The target is a YbjN domain-containing protein from Acinetobacter, possibly a single domain of it.

Target sequence: MGMNIAGCIVKKVITSQYDLEELFGAELEFQGDISFAEACDLERDENTIDVYCNAVGCLIIYHAGQSYDVSDVKEDIIQFVLFSLANSYFFEQYHEGKLQRRYMTVNGEVHEDEGTGVLQEGDDVEAIVKQLLDDFLEEPIAKQLDQLELQRYAFIEQDQDDEGDEIDTTPKLPH

Starting minibinder sequence: MSEEEKEEKRERLVKTLTDAAEKVVENDEDVPEYEGAEFPILYYLGFTREDVDELREFFREAVEELRRERGR

Backbone model:
């Protein structure tokens, strides 16, 4: 059974919600502690992120259908999508803001293969991400994921897109 | 990404998605709940939301057409 999540692993000390808000460039609302199983639930709210931080860095998990621009992060960071239901995987690793490895498959077919380092064709992307998780955070997390507790945050939405929700007399969200 | 690079990547994706649609119908599988779950990773290739929506619709239509042809 494979995972169906997106996320990143960042080697940056995060000690507060404000640090997270700075990282994502957006306001967040803490919603509580959740289990790793809840973080991997494909039916989860798409507008949330789940965060585990230690003294070295953070694992951040979000809905497999979400992406966030991490190009401004200067710390070492890995961005990934593990989507076993469609045999599709994405991996991108930056060192000091420079791309070191990009690897992507769609329906088992390699579509991106740039840089050097981890991941050859046929490699188990999920297994590689788990190895790097332990290396990045300097903690044996991967074998204890079932027991991992994460903090869930929701993005505070301030924009409407153009999908037609223009006329609304309900109270606006506070700024 | 140049217009030419984007078109080349799109052509490769159309072929991959056509193959995926054939597998969905051949195996009598459900299309994932958010329809073509492999589409979110396309943002990492530099596609816009509009591009992704077009590819998602292409995939959905391909599955529907194949099902009608095969009585599924």
């Amino acid at each position: 059974m494979g995972m169906n999540i997106a996320g990143c692993i960042v080697k940056k000390v995060i000690t507060s919600q404000y640090d997270l808000e700075e990282l994502f460039g957006a306001e967040l609302e803490f919603q509580g502690d959740i289990s790793f199983a809840e973080a991997c639930d494909l039916e989860r709210d798409e507008n949330t992120i789940d965060v585990y931080c230690n003294a070295v860095g953070c694992l951040i998990i979000y809905h497999a259908g979400q992406s966030y621009d991490v190009s401004d992060v200067k710390e070492d960071i890995i961005q990934f999508v593990l989507f076993s239901l469609a045999n599709s995987y994405f991996f991108e690793q930056y060192h000091e803001g420079k791309l070191q490895r990009r690897y992507m498959t769609v329906n088992g077919e390699v579509h991106e293969d740039e840089g050097t380092g981890v991941l050859q064709e046929g490699d188990d992307v999920e297994a590689i991400v788990k190895q790097l998780l332990d290396d990045f955070l300097e903690e044996p997390i991967a074998k204890q994921l079932d027991q991992l507790e994460l903090q869930r945050y929701a993005f505070i939405e301030q924009d409407q897109d153009d999908e037609g929700d223009e006329i609304d007399t309900t109270p606006k969200l506070p700024h | 990404m140049s217009e030419e690079e984007k078109e080349e990547k799109r052509e490769r994706l159309v072929k991959t998605l056509t193959d995926a649609a054939e597998k969905v119908v051949e195996n009598d599988e459900d299309v994932p709940e958010y329809e073509g779950a492999e589409f979110p990773i396309l943002y990492y290739l530099g596609f816009t939301r509009e591009d992704v929506d077009e590819l998602r619709e292409f995939f959905r239509e391909a599955v529907e057409e194949l099902r009608r042809e095969r009585g599924r």

All structures and binding effects described here were computed, and none was measured in a laboratory.

## Step 1: Both interface helices

The starting design, the first template, received T16N, Y34D and Y44W. In binder helix 1, Thr16 had packed against target Val106 and hydrogen-bonded to Glu109 and His111. In helix 2, Tyr34 had touched target Phe83, and Tyr44 had rested on Ser67, Gln79, Val81 and Phe90.

The variant was a far poorer predicted binder and was discarded. It had no reliable placement on the target, so the damage could not be traced to one mutation.

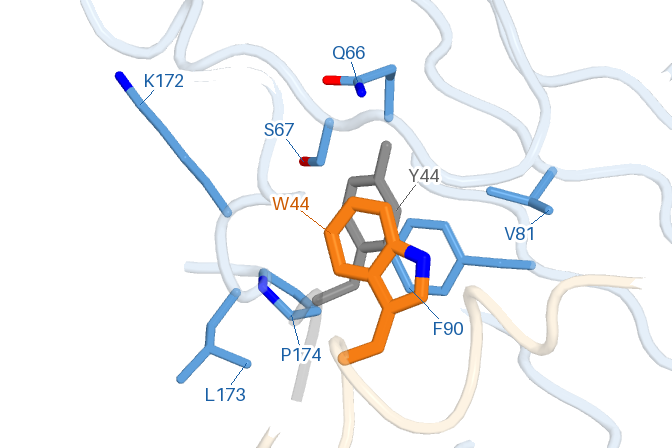
Y44W near target Gln66, Ser67, Val81 and Phe90, with the old side chain gray, the new one orange and target residues blue. The close-ups each come from a single predicted structure, whose polar contacts are dashed; some don't hold up in repeat predictions, and the text doesn't count them.

## Step 2: Positions 19 and 33

D19K and E33L replaced two acidic binder residues, neither in steady contact with the target.

This design was predicted to bind better and became the template. Lys19 formed a salt bridge with target Glu109, while Leu33 and the unchanged Tyr34 packed on target Leu85 and Ala86, respectively. Charge pairing and added nonpolar contact could each have helped.

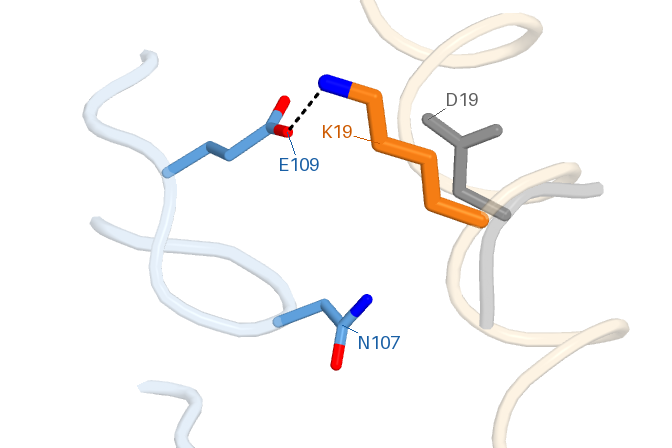
D19K beside target Asn107 and Glu109.

## Step 3: Positions 12 and 13

R12K and L13M altered neighbors in helix 1. Both had packed on target His111, and Arg12 had also hydrogen-bonded to the backbone of Val110 and His111.

The result was a better predicted binder, and both mutations were kept. Lys12 retained the Val110 bond and His111 packing, while Met13 reached Val106 as well as His111, perhaps through its greater flexibility. Binder Leu45 gained target His111, and Tyr44 exchanged Val81 for Met104.

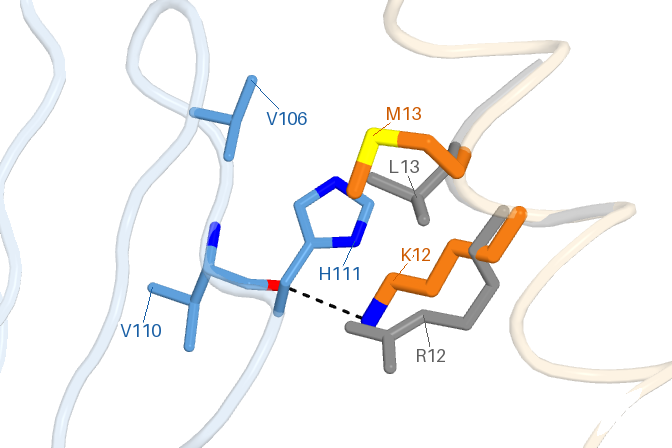
R12K and L13M with target Val106, Val110 and His111.

## Step 4: Positions 12 and 42

K12D changed the lysine bonded to the target's Val110 backbone, and L42K changed a binder leucine that only grazed target Val106.

Predicted binding was far worse, with no dependable pose, and the template stood. Aspartate cannot donate lysine's hydrogen bond and might be repelled by target Glu109 and Glu112, though Lys42 may also have contributed.

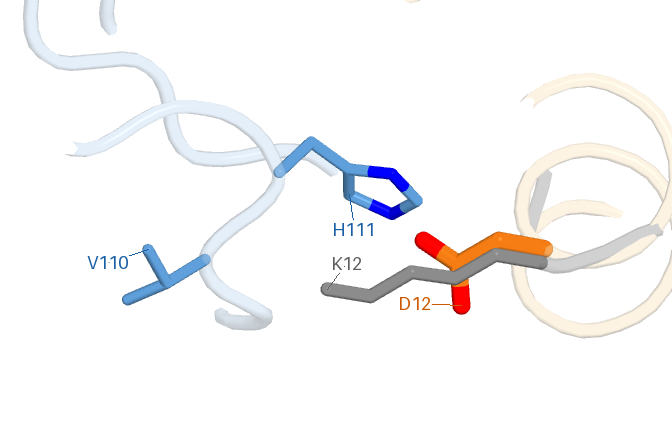
K12D laid onto the template's pose, by target Val110 and His111.

## Step 5: Position 37

A37Q lengthened a helix 2 residue that had sat against target Ala64 and Phe83.

This mutation alone made a far poorer predicted binder and was dropped. No convincing complex emerged. A polar amide was probably ill suited to these nonpolar neighbors, where it could give up water without gaining hydrogen bonds.

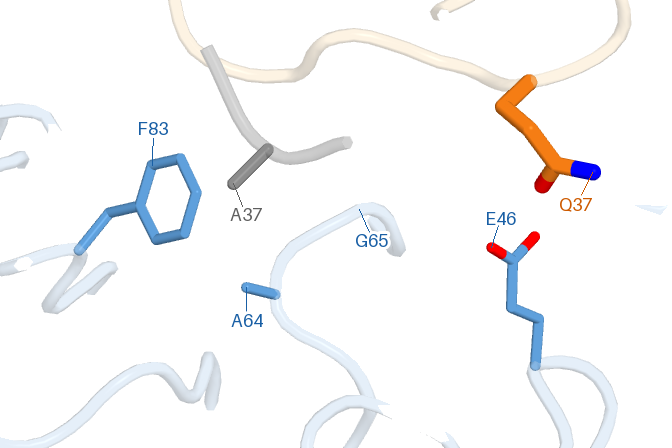
A37Q overlaid on the template's pose, near target Ala64, Gly65 and Phe83.

## Step 6: Positions 33 and 45

L33K and L45F replaced two binder leucines. Leu33 had touched target Leu85, and Leu45 had lain against Met104, His111 and Glu112.

The pair was predicted to bind far worse and was not kept. With the pose uncertain, either a charge beside target Leu85 or a bulky ring at position 45 could have been responsible.

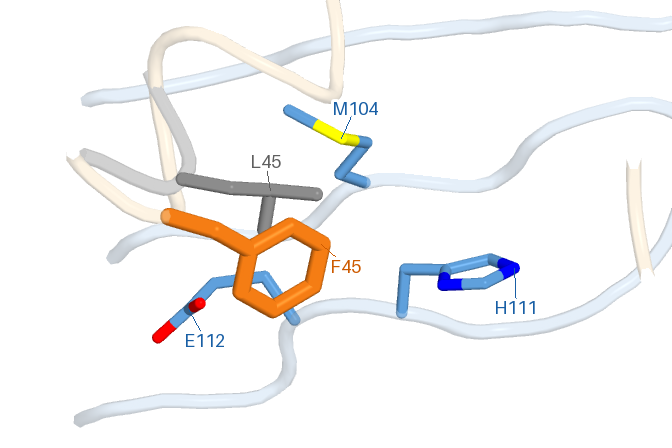
L45F placed on the template's pose, with target Met104, His111 and Glu112.

## Step 7: Position 37

A37L returned to the binder alanine facing target Ala64 and Phe83.

A better predicted binder resulted and became the template. Leu37 kept both contacts and added target Leu42, although binder Ile41 lost a contact with Tyr89. Since similarly sized glutamine had fared so badly, the site appeared to reward added bulk that was hydrophobic.

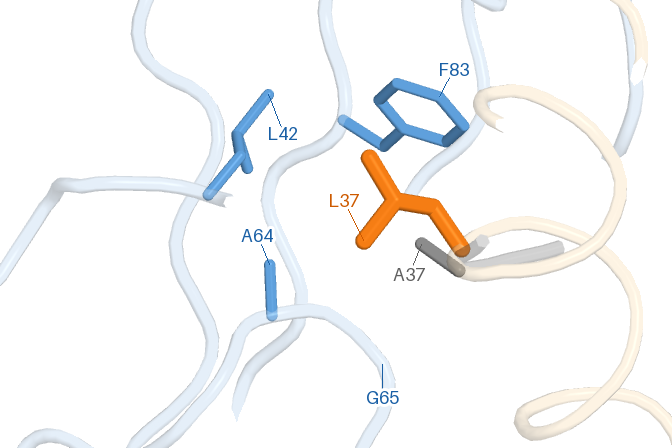
A37L among target Leu42, Ala64, Gly65 and Phe83.

## Step 8: Positions 34 and 44

Y34I and Y44R replaced two binder tyrosines. Tyr34 had packed on target Ala86. Tyr44 had covered Ser67, Gln79, Phe90 and Met104, hydrogen-bonding to Gln79 and the Tyr68 backbone.

The variant was predicted to bind worse, leaving the template unchanged. Ile34 only brushed Ala86. Arg44 bonded to Ser67 and the Tyr68 backbone and still touched Phe90, but lost Gln79 and Met104. Arginine may have been an incomplete substitute for the ring's broad packing.

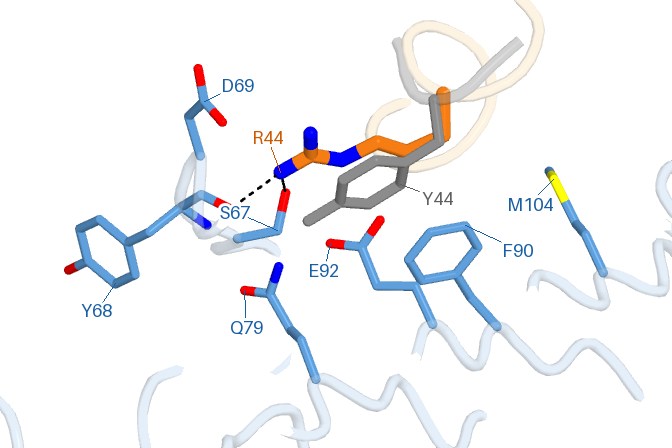
Y44R with target Ser67, Tyr68, Gln79, Phe90 and Met104.

## Step 9: Position 39

F39V shrank a helix 2 residue that had no steady target contact.

The design was a far poorer predicted binder and was set aside. The pose shifted: Val39 met target Gly65, Gln66 and Ser67, and Tyr44 met Arg102, but Leu37 left Leu42 and Phe83, and Glu38 lost a hydrogen bond to Ser88. Phe39 may have supported the binder's own fold, holding helix 2 in position.

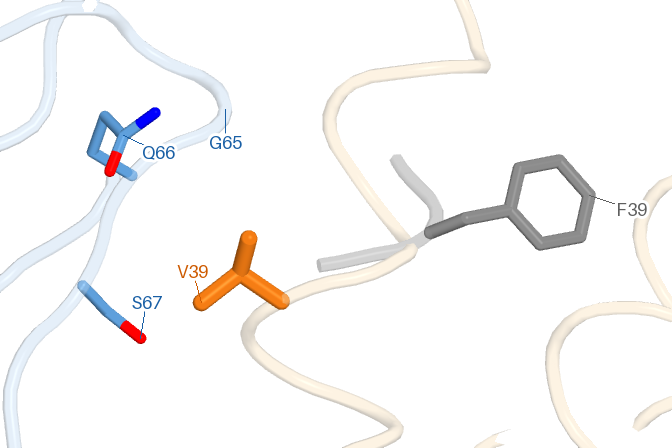
F39V by target Gly65, Gln66 and Ser67, with the old binder laid onto the new pose.

## Step 10: Positions 37, 38 and 40

L37V, E38K and P40A were combined in helix 2. Leu37 had contacted target Leu42, Ala64 and Phe83, Glu38 had bonded to Ser88 and touched Val106, and Pro40 had rested on Gly65.

The combination was predicted to bind far worse and was discarded. No trustworthy pose was available to distinguish the effects of a shorter side chain, a reversed charge and a lost proline.

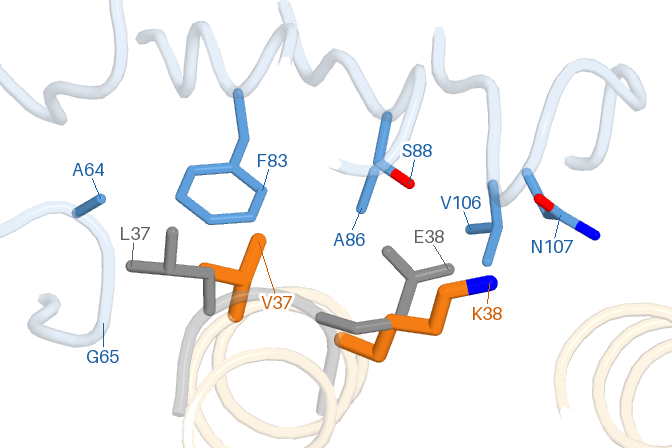
L37V and E38K near target Ala64, Phe83, Ser88 and Val106.

## Step 11: Positions 34, 36 and 41

This step introduced Y34I, G36R and I41L. Binder Tyr34 had packed on target Ala86, Gly36 had scarcely reached Gly65, and Ile41 had touched Val81.

Together they gave a better predicted binder, the new template. Ile34 kept Ala86. Arg36 packed on target Leu42 and formed a salt bridge with Glu43, while Leu41 spread across Val81, Phe83, Ser88 and Met104. Binder Leu37 and Glu38 gained Ala86, though Glu38 lost its Ser88 bond. The new charge pair and leucine's fit against the target's strands were both plausible contributors.

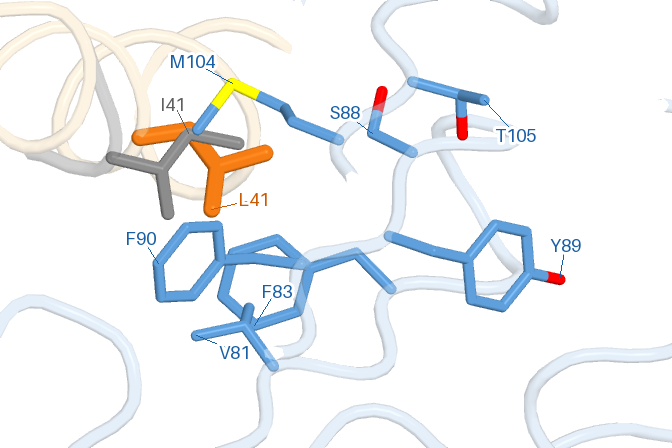
I41L against target Val81, Phe83, Ser88 and Met104.

## Step 12: Positions 33, 36 and 43

L33W, R36A and Y43F were made together. Binder Leu33 had only skimmed target Leu42 and Leu85, and Tyr43 had grazed Ser67. Arg36 had engaged Leu42 and Glu43.

Predicted binding worsened, so none was kept. Trp33 packed on Leu42 and Leu85, but Ala36 hardly touched Gly65 and Phe43 made no steady contact. Binder Leu41 traded target Ser88 for Phe90. Losing the salt bridge may have outweighed the added packing.

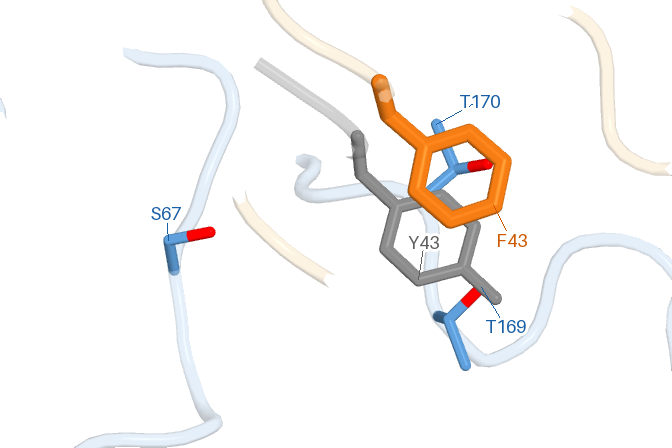
Y43F near target Ser67, Thr169 and Thr170.

## Step 13: Positions 16 and 45

T16R and L45K put positive charges at two binder sites. Thr16 had touched target Val106 and bonded to Glu109 and His111, while Leu45 had packed on Met104 and His111.

This was a far poorer predicted binder and was dropped. It lacked a credible pose. Despite nearby target glutamates, long charged side chains may have fitted badly at these closely packed sites.

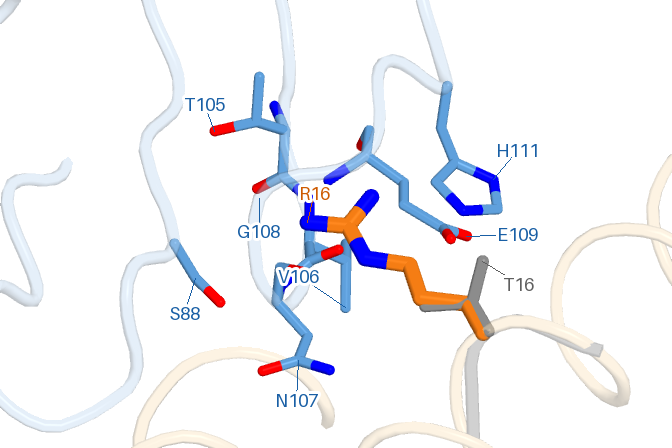
T16R superposed on the template's pose, near target Val106, Glu109 and His111.

## Step 14: Positions 12 and 49

K12E changed the binder residue holding the target's Val110 backbone and His111. R49K changed a helix 3 residue without steady target contact.

The variant was predicted to bind worse, and the template remained. Glu12 lost the backbone bond and only brushed His111, while Lys49 stayed clear of the target. Binder Tyr44 lost its Gln79 bond and gained one from its backbone to target Arg102. As with aspartate, the missing hydrogen-bond donor at position 12 was a likely cost.

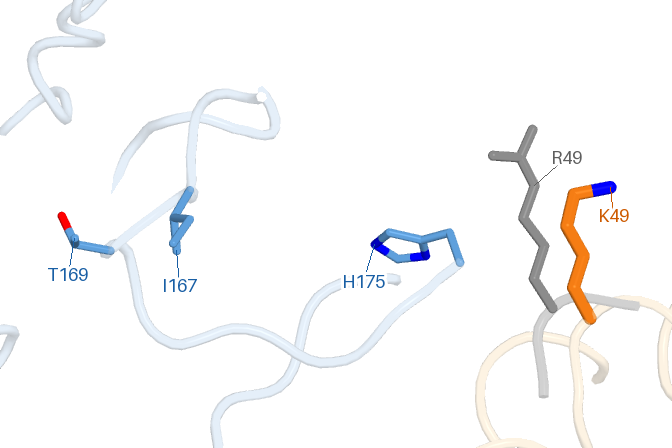
R49K with target Ile167, Thr169 and His175.

## Step 15: Positions 38 and 45

E38D shortened the binder residue resting on target Ala86, and L45N replaced the leucine against Met104 and His111.

The outcome was a poorer predicted binder, which was not carried forward. Asp38 only grazed Phe83, and Asn45 kept just Met104. Binder Ile34 also lost Ala86, and Leu41 lost Met104. The smaller, more polar side chains seemed to loosen packing along helix 2.

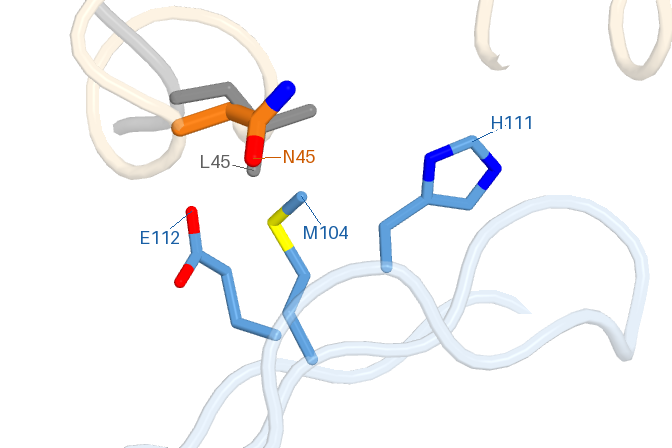
L45N beside target Met104, His111 and Glu112.

## Step 16: Positions 38, 44 and 45

E38K, Y44I and L45F all fell in helix 2. Glu38 had touched target Ala86, and Leu45 had contacted Met104 and His111. Tyr44 had packed on Ser67, Gln79, Phe90 and Met104, with a hydrogen bond to Gln79.

The design was predicted to bind far worse and was discarded, with no well-defined pose. Isoleucine lacks tyrosine's ring and hydroxyl, but E38K and L45F had each appeared in another far poorer variant, leaving the cause unresolved.

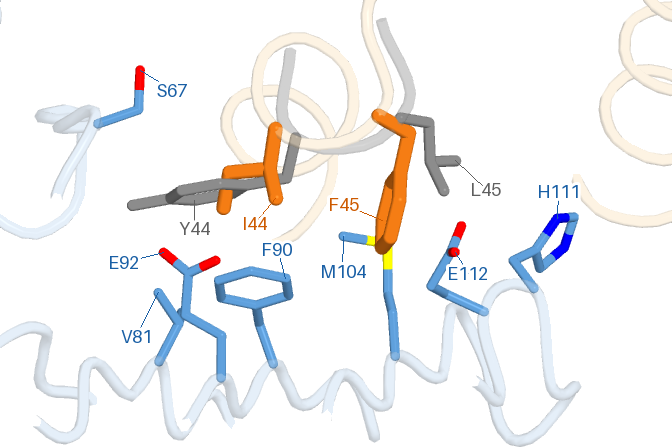
Y44I and L45F laid onto the template's pose, near target Ser67, Phe90, Met104 and His111.

## Step 17: Position 43

Y43V replaced a binder tyrosine that made only glancing contact with target Ser67.

It was a poorer predicted binder and was not kept. Val43 had no steady contact, and binder Leu37 and Glu38 both lost target Ala86. The small direct loss explained little; valine's low helix propensity may have disturbed helix 2.

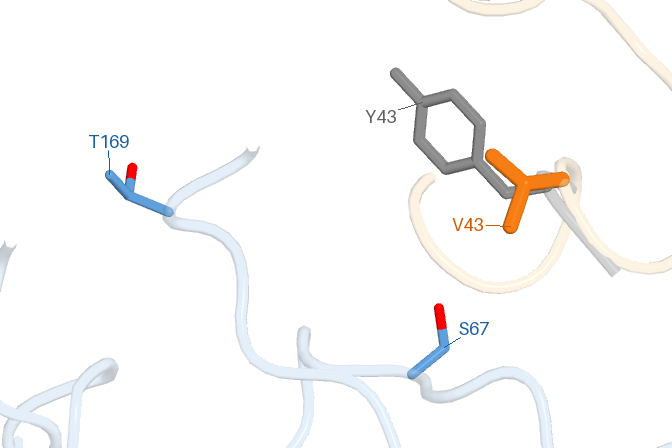
Y43V near target Ser67 and Thr169.

## The final design

The best design was the template from step 11, carrying R12K, L13M, D19K, E33L, Y34I, G36R, A37L and I41L. It was predicted to bind far better than the starting design, with a confidently modelled interface.

Final sequence: MSEEEKEEKREKMVKTLTKAAEKVVENDEDVPLIERLEFPLLYYLGFTREDVDELREFFREAVEELRRERGR

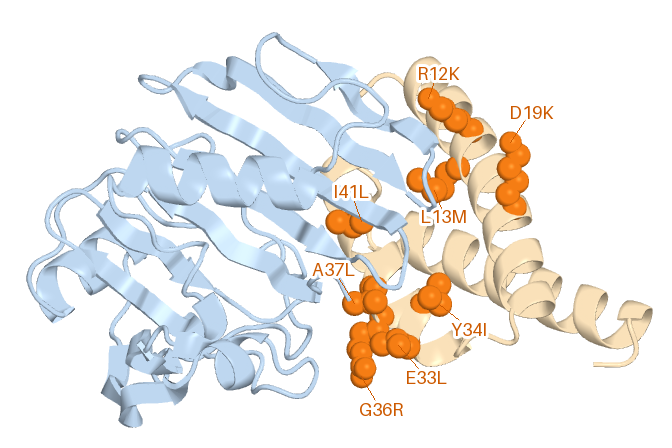
The final complex, with the target pale blue, the binder pale orange and side chains that differ from the start as orange spheres.

## What the predictions favor

On binder helix 2, the predictions favored hydrophobic packing: Leu37 against target Leu42, Phe83, Leu85 and Ala86; Leu41 against Val81, Phe83, Ser88 and Met104; and Leu45 against Met104 and His111. Tyr44 supplied a ring for target Phe90 and Met104 and a hydrogen bond to Gln79. Binder Ile34, Glu38 and Pro40 added contacts with target loops at Ala86 and Gly65.

On helix 1, they favored a positively charged donor at position 12 for the target's Val110 backbone, Met13 against Val106 and His111, and compact Thr16 bonded to Glu109 and His111. Binder Ala20 and Lys23 met target Asn107. Two salt bridges completed the interface, from binder Lys19 to target Glu109 and from Arg36 to Glu43.

The clearest changes to avoid, each tested alone, were glutamine at binder position 37 and valine in place of Phe39 or Tyr43, although those aromatics had little or no target contact. Acidic residues at 12, alanine at 36 and every replacement tried at 16, 38, 44 or 45 also appeared in poorer predicted binders, but always alongside other mutations, so their individual costs remained uncertain.